# Mutations in a minibinder against an archaeal DUF5678 domain-containing protein

Target, the DUF5678 domain-containing protein: MASCIIDEKTALNQLKSYGKNTSWCNNNERKIREEYGGKYIAVYGGKCIDSDDDVDKLYEKLRNQNIDVRKVLVKYIPPSNLIWIL

Starting minibinder: NKKGEEAFEEFLAYMKKTGQIQEGRPIMRIIASVLKKHEPKSPDELVEAAKKLLEDNGVEINDDIEVHLSMAKDMFKVMSRGELLELFENYLAQ

This is the structural model for those sequences.
């Protein structure tokens, strides 16, 4: 389906946007782990806008919110209890 | 090319495992653009050209991008430039 093809310029802009959201995640790692451990989060505009423990449900929720998922960083946050295994 | 196809399946699995399905398609577009426009002659040259394109356009190279580039490099070790370009272009057309 040709309508899903992205050009180089759009791809570069999307990756720049992801980089800003990734930096937010890194700068807020402890807060994010405490609040969202064991879940997937959706990061947009430098903040978490939604979460779910099922990545497919998260994408469905984003689409239902009329959000362009191509602009959203989705990231899995490991549960803090994995640290307790040690 | 069986080895190349296996490497590509690992690339796709990484995208799904990390929940970064949408982020992976932009990276694939960049790799395909480099393969087509810069005609890299080696896996190292592919990565160098991709990083240059990203950096020249203000994209910070994070760990996820490094992983994707490393996987593309590994595919280029077992596939020709043309085979790899066609594989990425066919996927991106879907």
């Amino acid at each position: 389906m040709a309508s899903c093809i992205i050009d180089e310029k759009t791809a570069l802009n999307q990756l720049k946007s992801y980089g800003k959201n990734t930096s937010w995640c890194n700068n807020n790692e402890r807060k994010i782990r405490e609040e969202y451990g064991g879940k997937y989060i959706a990061v947009y505009g430098g903040k978490c806008i939604d979460s779910d423990d099922d990545v497919d449900k998260l994408y469905e929720k984003l689409r239902n919110q009329n959000i362009d998922v191509r602009k959203v960083l989705v990231k899995y946050i490991p549960p803090s209890n994995l640290i307790w295994i040690l | 090319n069986k080895k190349g196809e296996e490497a590509f399946e690992e690339f796709l699995a990484y995208m799904k495992k990390t929940g970064q399905i949408q982020e992976g398609r932009p990276i694939m577009r960049i790799i395909a653009s480099v393969l087509k426009k810069h005609e890299p002659k080696s896996p190292d040259e592919l990565v160098e050209a991709a990083k240059k394109l990203l950096e020249d356009n203000g994209v910070e190279i994070n760990d996820d991008i490094e992983v994707h580039l490393s996987m593309a490099k590994d595919m280029f070790k077992v596939m020709s430039r043309g085979e790899l370009l066609e594989l990425f272009e066919n996927y991106l057309a879907q």

All structures and effects on binding were computed, and none was tested experimentally.

## Round 1: E23Q+N62D

The E23Q+N62D variant had better predicted binding than the starting design and became the baseline. In binder helix 2, Q23 kept the contact with target Y18, added target L73 and hydrogen-bonded to the backbone of target V74. An amide can donate a hydrogen bond where a carboxylate cannot, which may explain the gain, although loop residue D62 also settled against target T22.

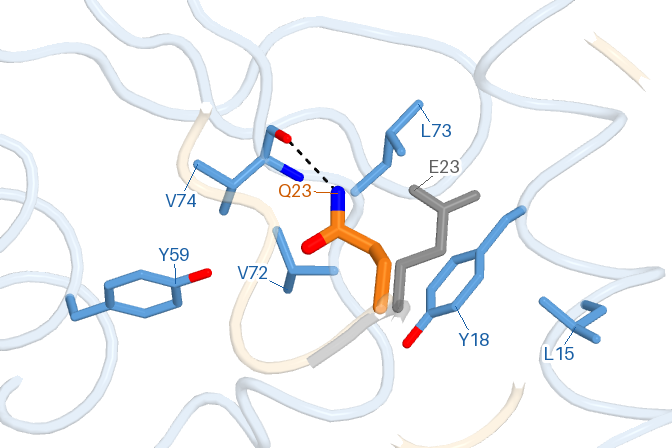
E23Q, with the old side chain in gray, the new one in orange, and target residues including Y18, L73 and V74 in blue. Each close-up shows one of several predicted models, with close polar atoms joined by dashes; the text goes by what most predictions agree on, which may be fewer bonds.

## Round 2: K16S+L92F

K16S+L92F was predicted to leave the binder less able to bind and was discarded. Binder positions 16 (helix 1) and 92 (helix 5) only grazed the target before and after. Binder Q22 lost contact with target R70, but neither mutation was clearly responsible.

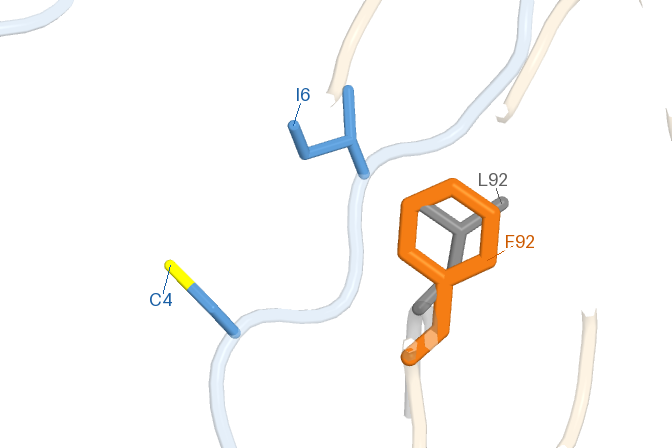
L92F beside target C4 and I6.

## Round 3: K17R

The computed effect of K17R was neutral, and the baseline stood. Either residue at this helix 1 position hydrogen-bonded to target Y40 through its backbone, so the side chain probably mattered little.

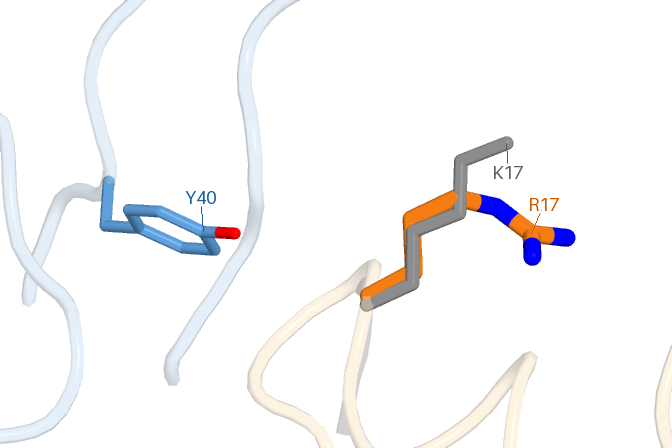
K17R beside target Y40.

## Round 4: I21L+R29L

With I21L+R29L, predicted binding went down, and both helix 2 mutations were dropped. Binder position 21 lost its light touch on target Y59. L29 retained target I6 and A11 but not the acidic D7 and E8, which probably suited the longer, positive arginine. Binder Q22, Q23 and D64 also lost contacts, leaving the cause unresolved.

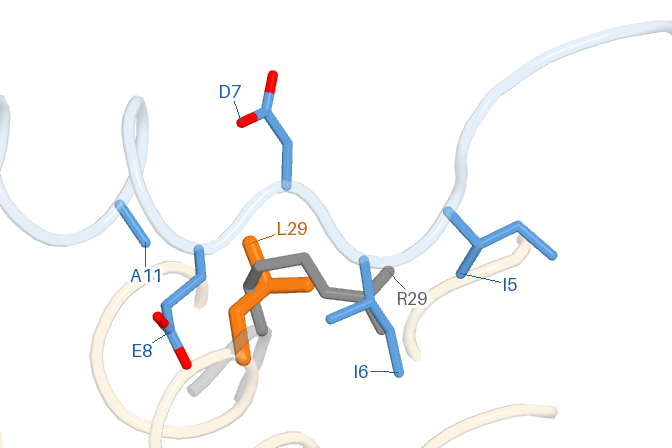
R29L with target I6, D7, E8 and A11.

## Round 5: P26I+V59I

The P26I+V59I variant was modeled as binding on par with the baseline and was not kept. In helix 2, I26 added target Y18 to proline's contacts with target A11, Q14 and L15. Loop residue I59 reached target L12 as well as L15 and K16. The extra hydrophobic packing may have been offset by contacts lost at binder R29 and D62.

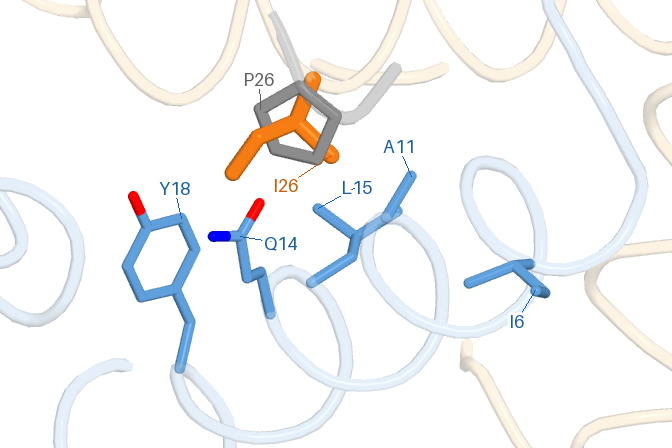
P26I with target A11, Q14, L15 and Y18.

## Round 6: K17R+Q23E

Following K17R+Q23E, predicted affinity decreased, and the pair was rejected. Binder E23 still lay against target Y18 but lost target L73 and the bond to the V74 backbone. Binder position 17 also lost its bond to target Y40. Because K17R alone had been neutral, removal of the Q23 amide was the likelier cause.

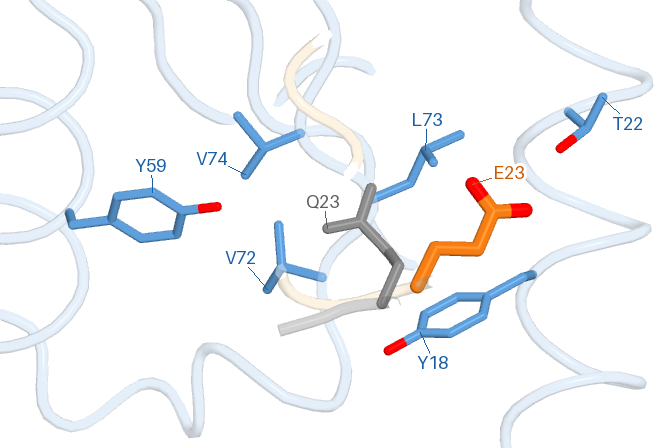
Q23E with target Y18, L73 and V74.

## Round 7: D64E

The D64E variant was unchanged in predicted binding, so D64 stayed. Lengthening this helix 4 side chain removed its salt bridge with target K75, suggesting that the bridge contributed little.

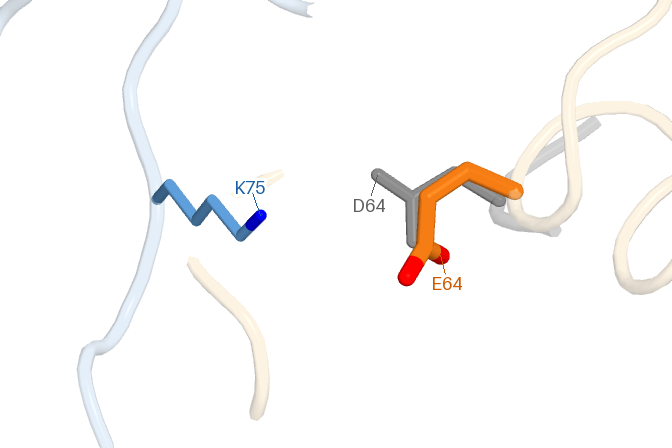
D64E near target K75.

## Round 8: T18S+K37E

T18S+K37E was expected to leave the binder about as able to bind as before and was not adopted. In helix 1, S18 formed a backbone-to-backbone hydrogen bond with target Y76, which T18 had only brushed. In helix 2, charge reversal at position 37 removed the salt bridge with target E8. The effects may have cancelled, or both may have been small.

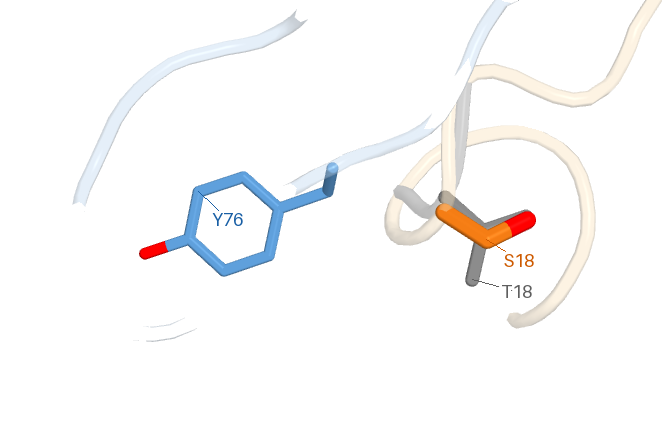
T18S beside target Y76.

## Round 9: K17R+E89V

The modeled effect of K17R+E89V on binding was an improvement, and both mutations entered the baseline. In helix 5, E89 had made no lasting contact, whereas V89 rested on target I5 and I6. Binder A32 also reached target I6, and binder R29 bonded to the target I5 backbone. With K17R neutral alone, the gain probably came from giving these isoleucines a nonpolar partner.

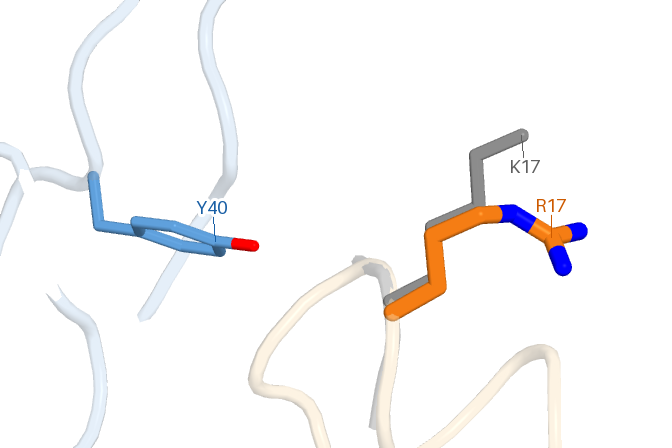
K17R beside target Y40.

## Round 10: Q23E+D62N

With Q23E+D62N, predicted binding fell sharply, so the baseline kept Q23 and D62. Reversing round 1 removed the hydrogen bond to target V74 and loosened the contact with target T22. Binder E23 still touched target Y18 and L73, suggesting that packing alone was insufficient there.

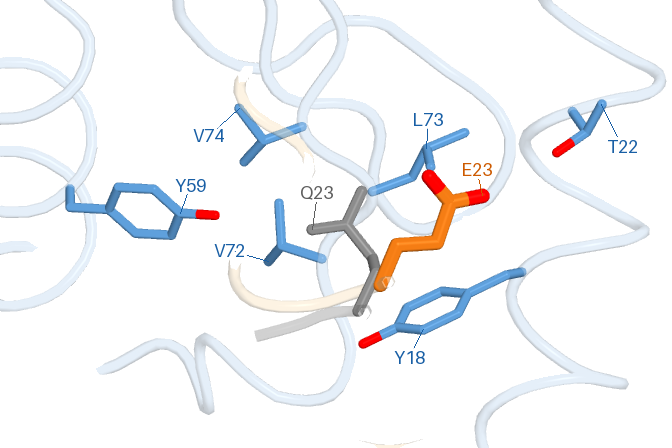
Q23E with target Y18, T22, L73 and V74.

## Round 11: Q22K

The Q22K variant was predicted to bind more loosely than the baseline and was discarded. In helix 2, Q22 had nestled against target Y59, V69 and R70, whereas K22 only skimmed the surface, perhaps repelled by R70. Neighboring Q23 lost its bond to target V74. A new salt bridge between binder D62 and target K75 evidently did not compensate.

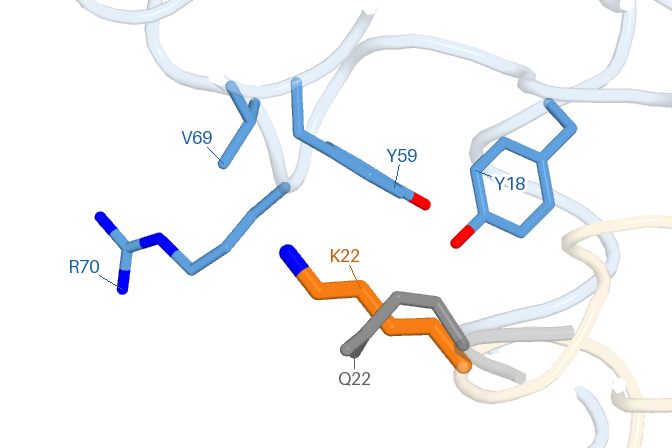
Q22K with target Y18, Y59, V69 and R70.

## Round 12: E9A+K16R

Following E9A+K16R, computed affinity increased, and both helix 1 mutations were carried forward. Binder R16 formed a salt bridge with target D56, where lysine had found no stable partner, and binder I21 gained packing against target V55 and Y59. Position 9 stayed out of contact. Arginine's longer reach was therefore a plausible explanation, though it was not tested alone.

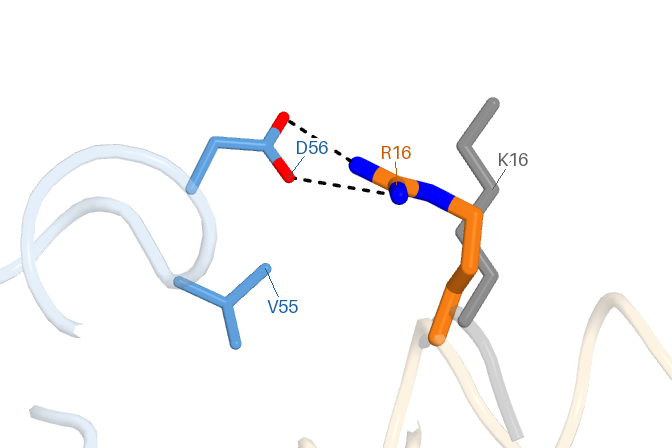
K16R with target V55 and D56.

## Round 13: I27V

The I27V variant showed essentially unchanged predicted binding and was not kept. Both side chains met target L15 from helix 2, so this hydrophobic contact appeared to tolerate a slightly smaller residue.

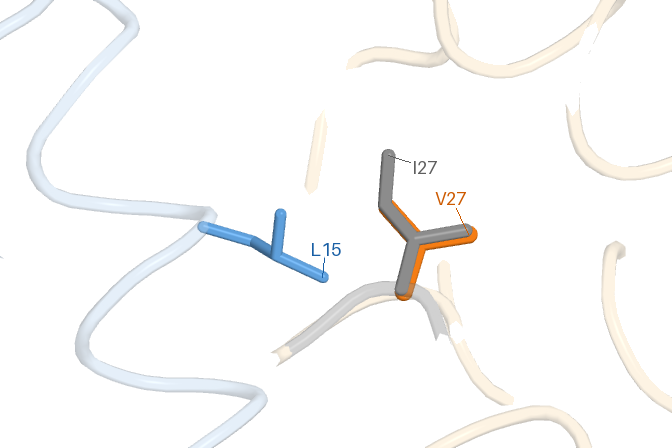
I27V beside target L15.

## Round 14: L53I+A93I

L53I+A93I was predicted to leave the binder similarly able to bind, and the baseline stood. In helix 3, I53 kept target E8 and added target L12. In helix 5, I93 touched target I5 just as alanine had. Additional packing again brought no evident benefit.

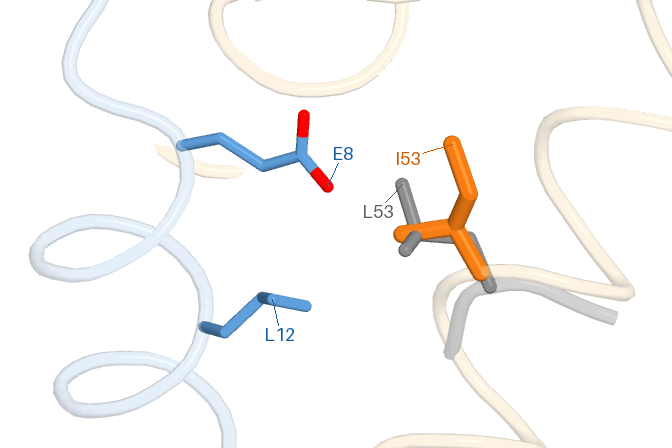
L53I with target E8 and L12.

## Round 15: T18N+Q23K

The computed effect of T18N+Q23K was a reduction in binding, and the pair was dropped. Binder N18 lacked the backbone bond to target Y76 that T18 now made in the baseline. Binder K23 kept target Y18 but lost L73 and V74, and the bridge from binder R16 to target D56 disappeared. Either mutation could have been responsible.

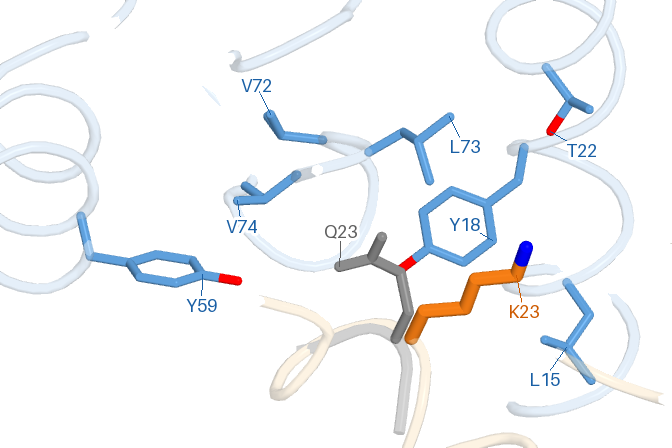
Q23K with target Y18, L73 and V74.

## Round 16: Q23T+K37F

With Q23T+K37F, predicted binding dropped steeply, and neither mutation was retained. Binder T23 lay against target L15 and Y18 but seemed too short to reach L73 and V74. Binder F37 traded the salt bridge with target E8 for glancing contact with target S3 and I6. Losing that bridge had been tolerated in round 8, which pointed tentatively to Q23T.

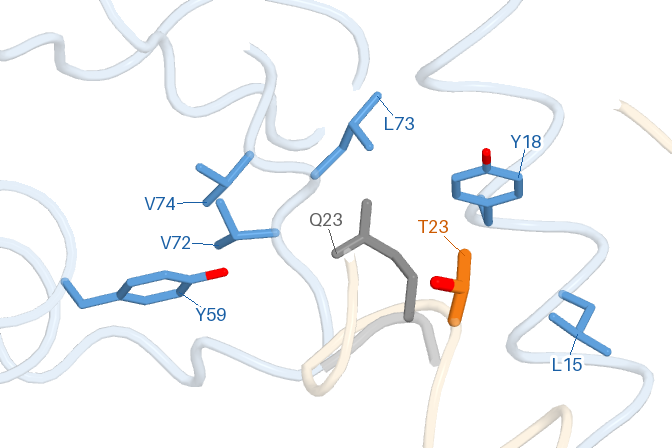
Q23T with target L15, Y18, L73 and V74.

## Round 17: A93L

The A93L variant was expected to bind about as tightly as the baseline and was not adopted. Leucine, like alanine, contacted target I5 from helix 5, and its added bulk found no new partner.

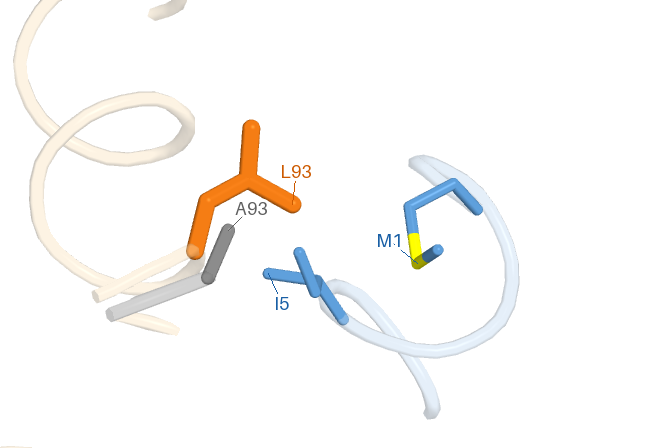
A93L with target M1 and I5.

## Round 18: Q22N

Following Q22N, modeled affinity decreased, so Q22 stayed. The shorter amide kept target R70 and bonded to the target V69 backbone, but gave up packing against Y59 and V69. Binder R16 and T18 also lost their links to target D56 and Y76, respectively. Glutamine's length may have helped seat this region.

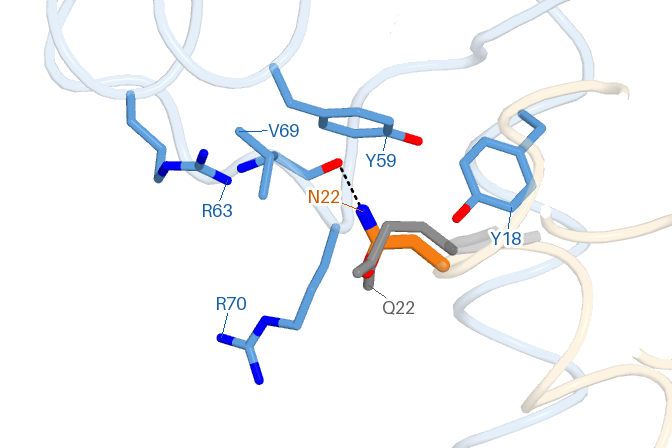
Q22N with target Y59, V69 and R70.

## Round 19: P26A

The P26A variant had improved predicted binding and became the baseline. Binder A26 kept target A11 and L15 while releasing Q14. Hydrogen bonds appeared from binder R29 to the target I6 backbone and from the binder R16 backbone to target Y40. Replacing proline may have relaxed helix 2, but the isoleucine variant in round 5 had brought no gain, so small size possibly mattered too.

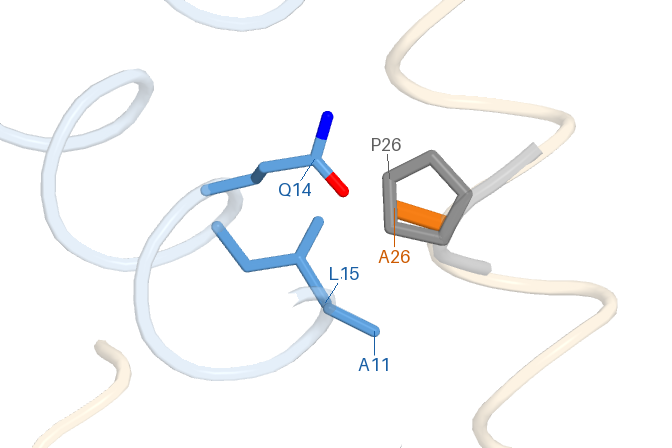
P26A with target A11, Q14 and L15.

## Final design

The best design carried E9A+K16R+K17R+E23Q+P26A+N62D+E89V and was predicted to bind far better than the start.

Final sequence: NKKGEEAFAEFLAYMRRTGQIQQGRAIMRIIASVLKKHEPKSPDELVEAAKKLLEDNGVEIDDDIEVHLSMAKDMFKVMSRGELLELFVNYLAQ

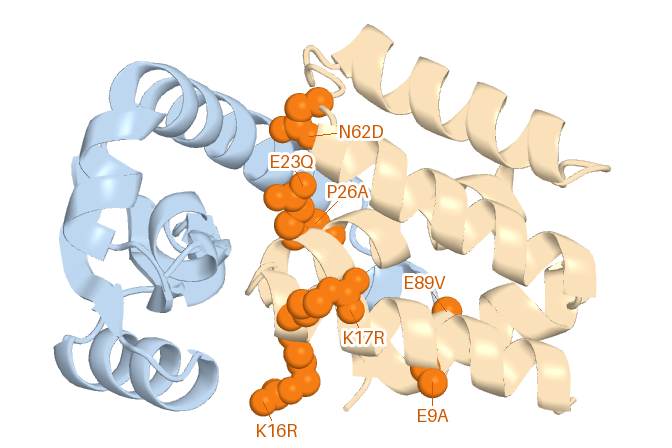
The final complex, with the target in pale blue, the binder in pale orange and side chains that differ from the start as orange spheres.

## What the predictions favored

Binder helix 2 carried most of the interface. The predictions favored glutamine at position 22, against target Y59, V69 and R70, and at position 23, against target Y18. The bond from Q23 to the target V74 backbone accompanied better outcomes in several rounds, although it was not among the final model's contacts. Alanine at binder position 26 and aliphatic residues at 27, 30 and 59 covered target A11, L12 and L15, while binder R29 supplied hydrogen bonds to the backbone of target I5 and I6.

Around this core, the favored designs placed arginine at binder position 16 opposite target D56 and a nonpolar valine at 89 against target I5. Binder residues 16 to 19 used their backbones to hold target Y40, Y59 and Y76, and binder S33 and K37 gave target E8 polar partners.

The predictions argued against lysine or asparagine at binder position 22 and, on evidence from paired mutations, against glutamate, lysine or threonine at 23. The K16S+L92F and I21L+R29L pairs were also disfavored, and extra hydrophobic bulk at binder positions 26, 59 or 93 offered no predicted advantage.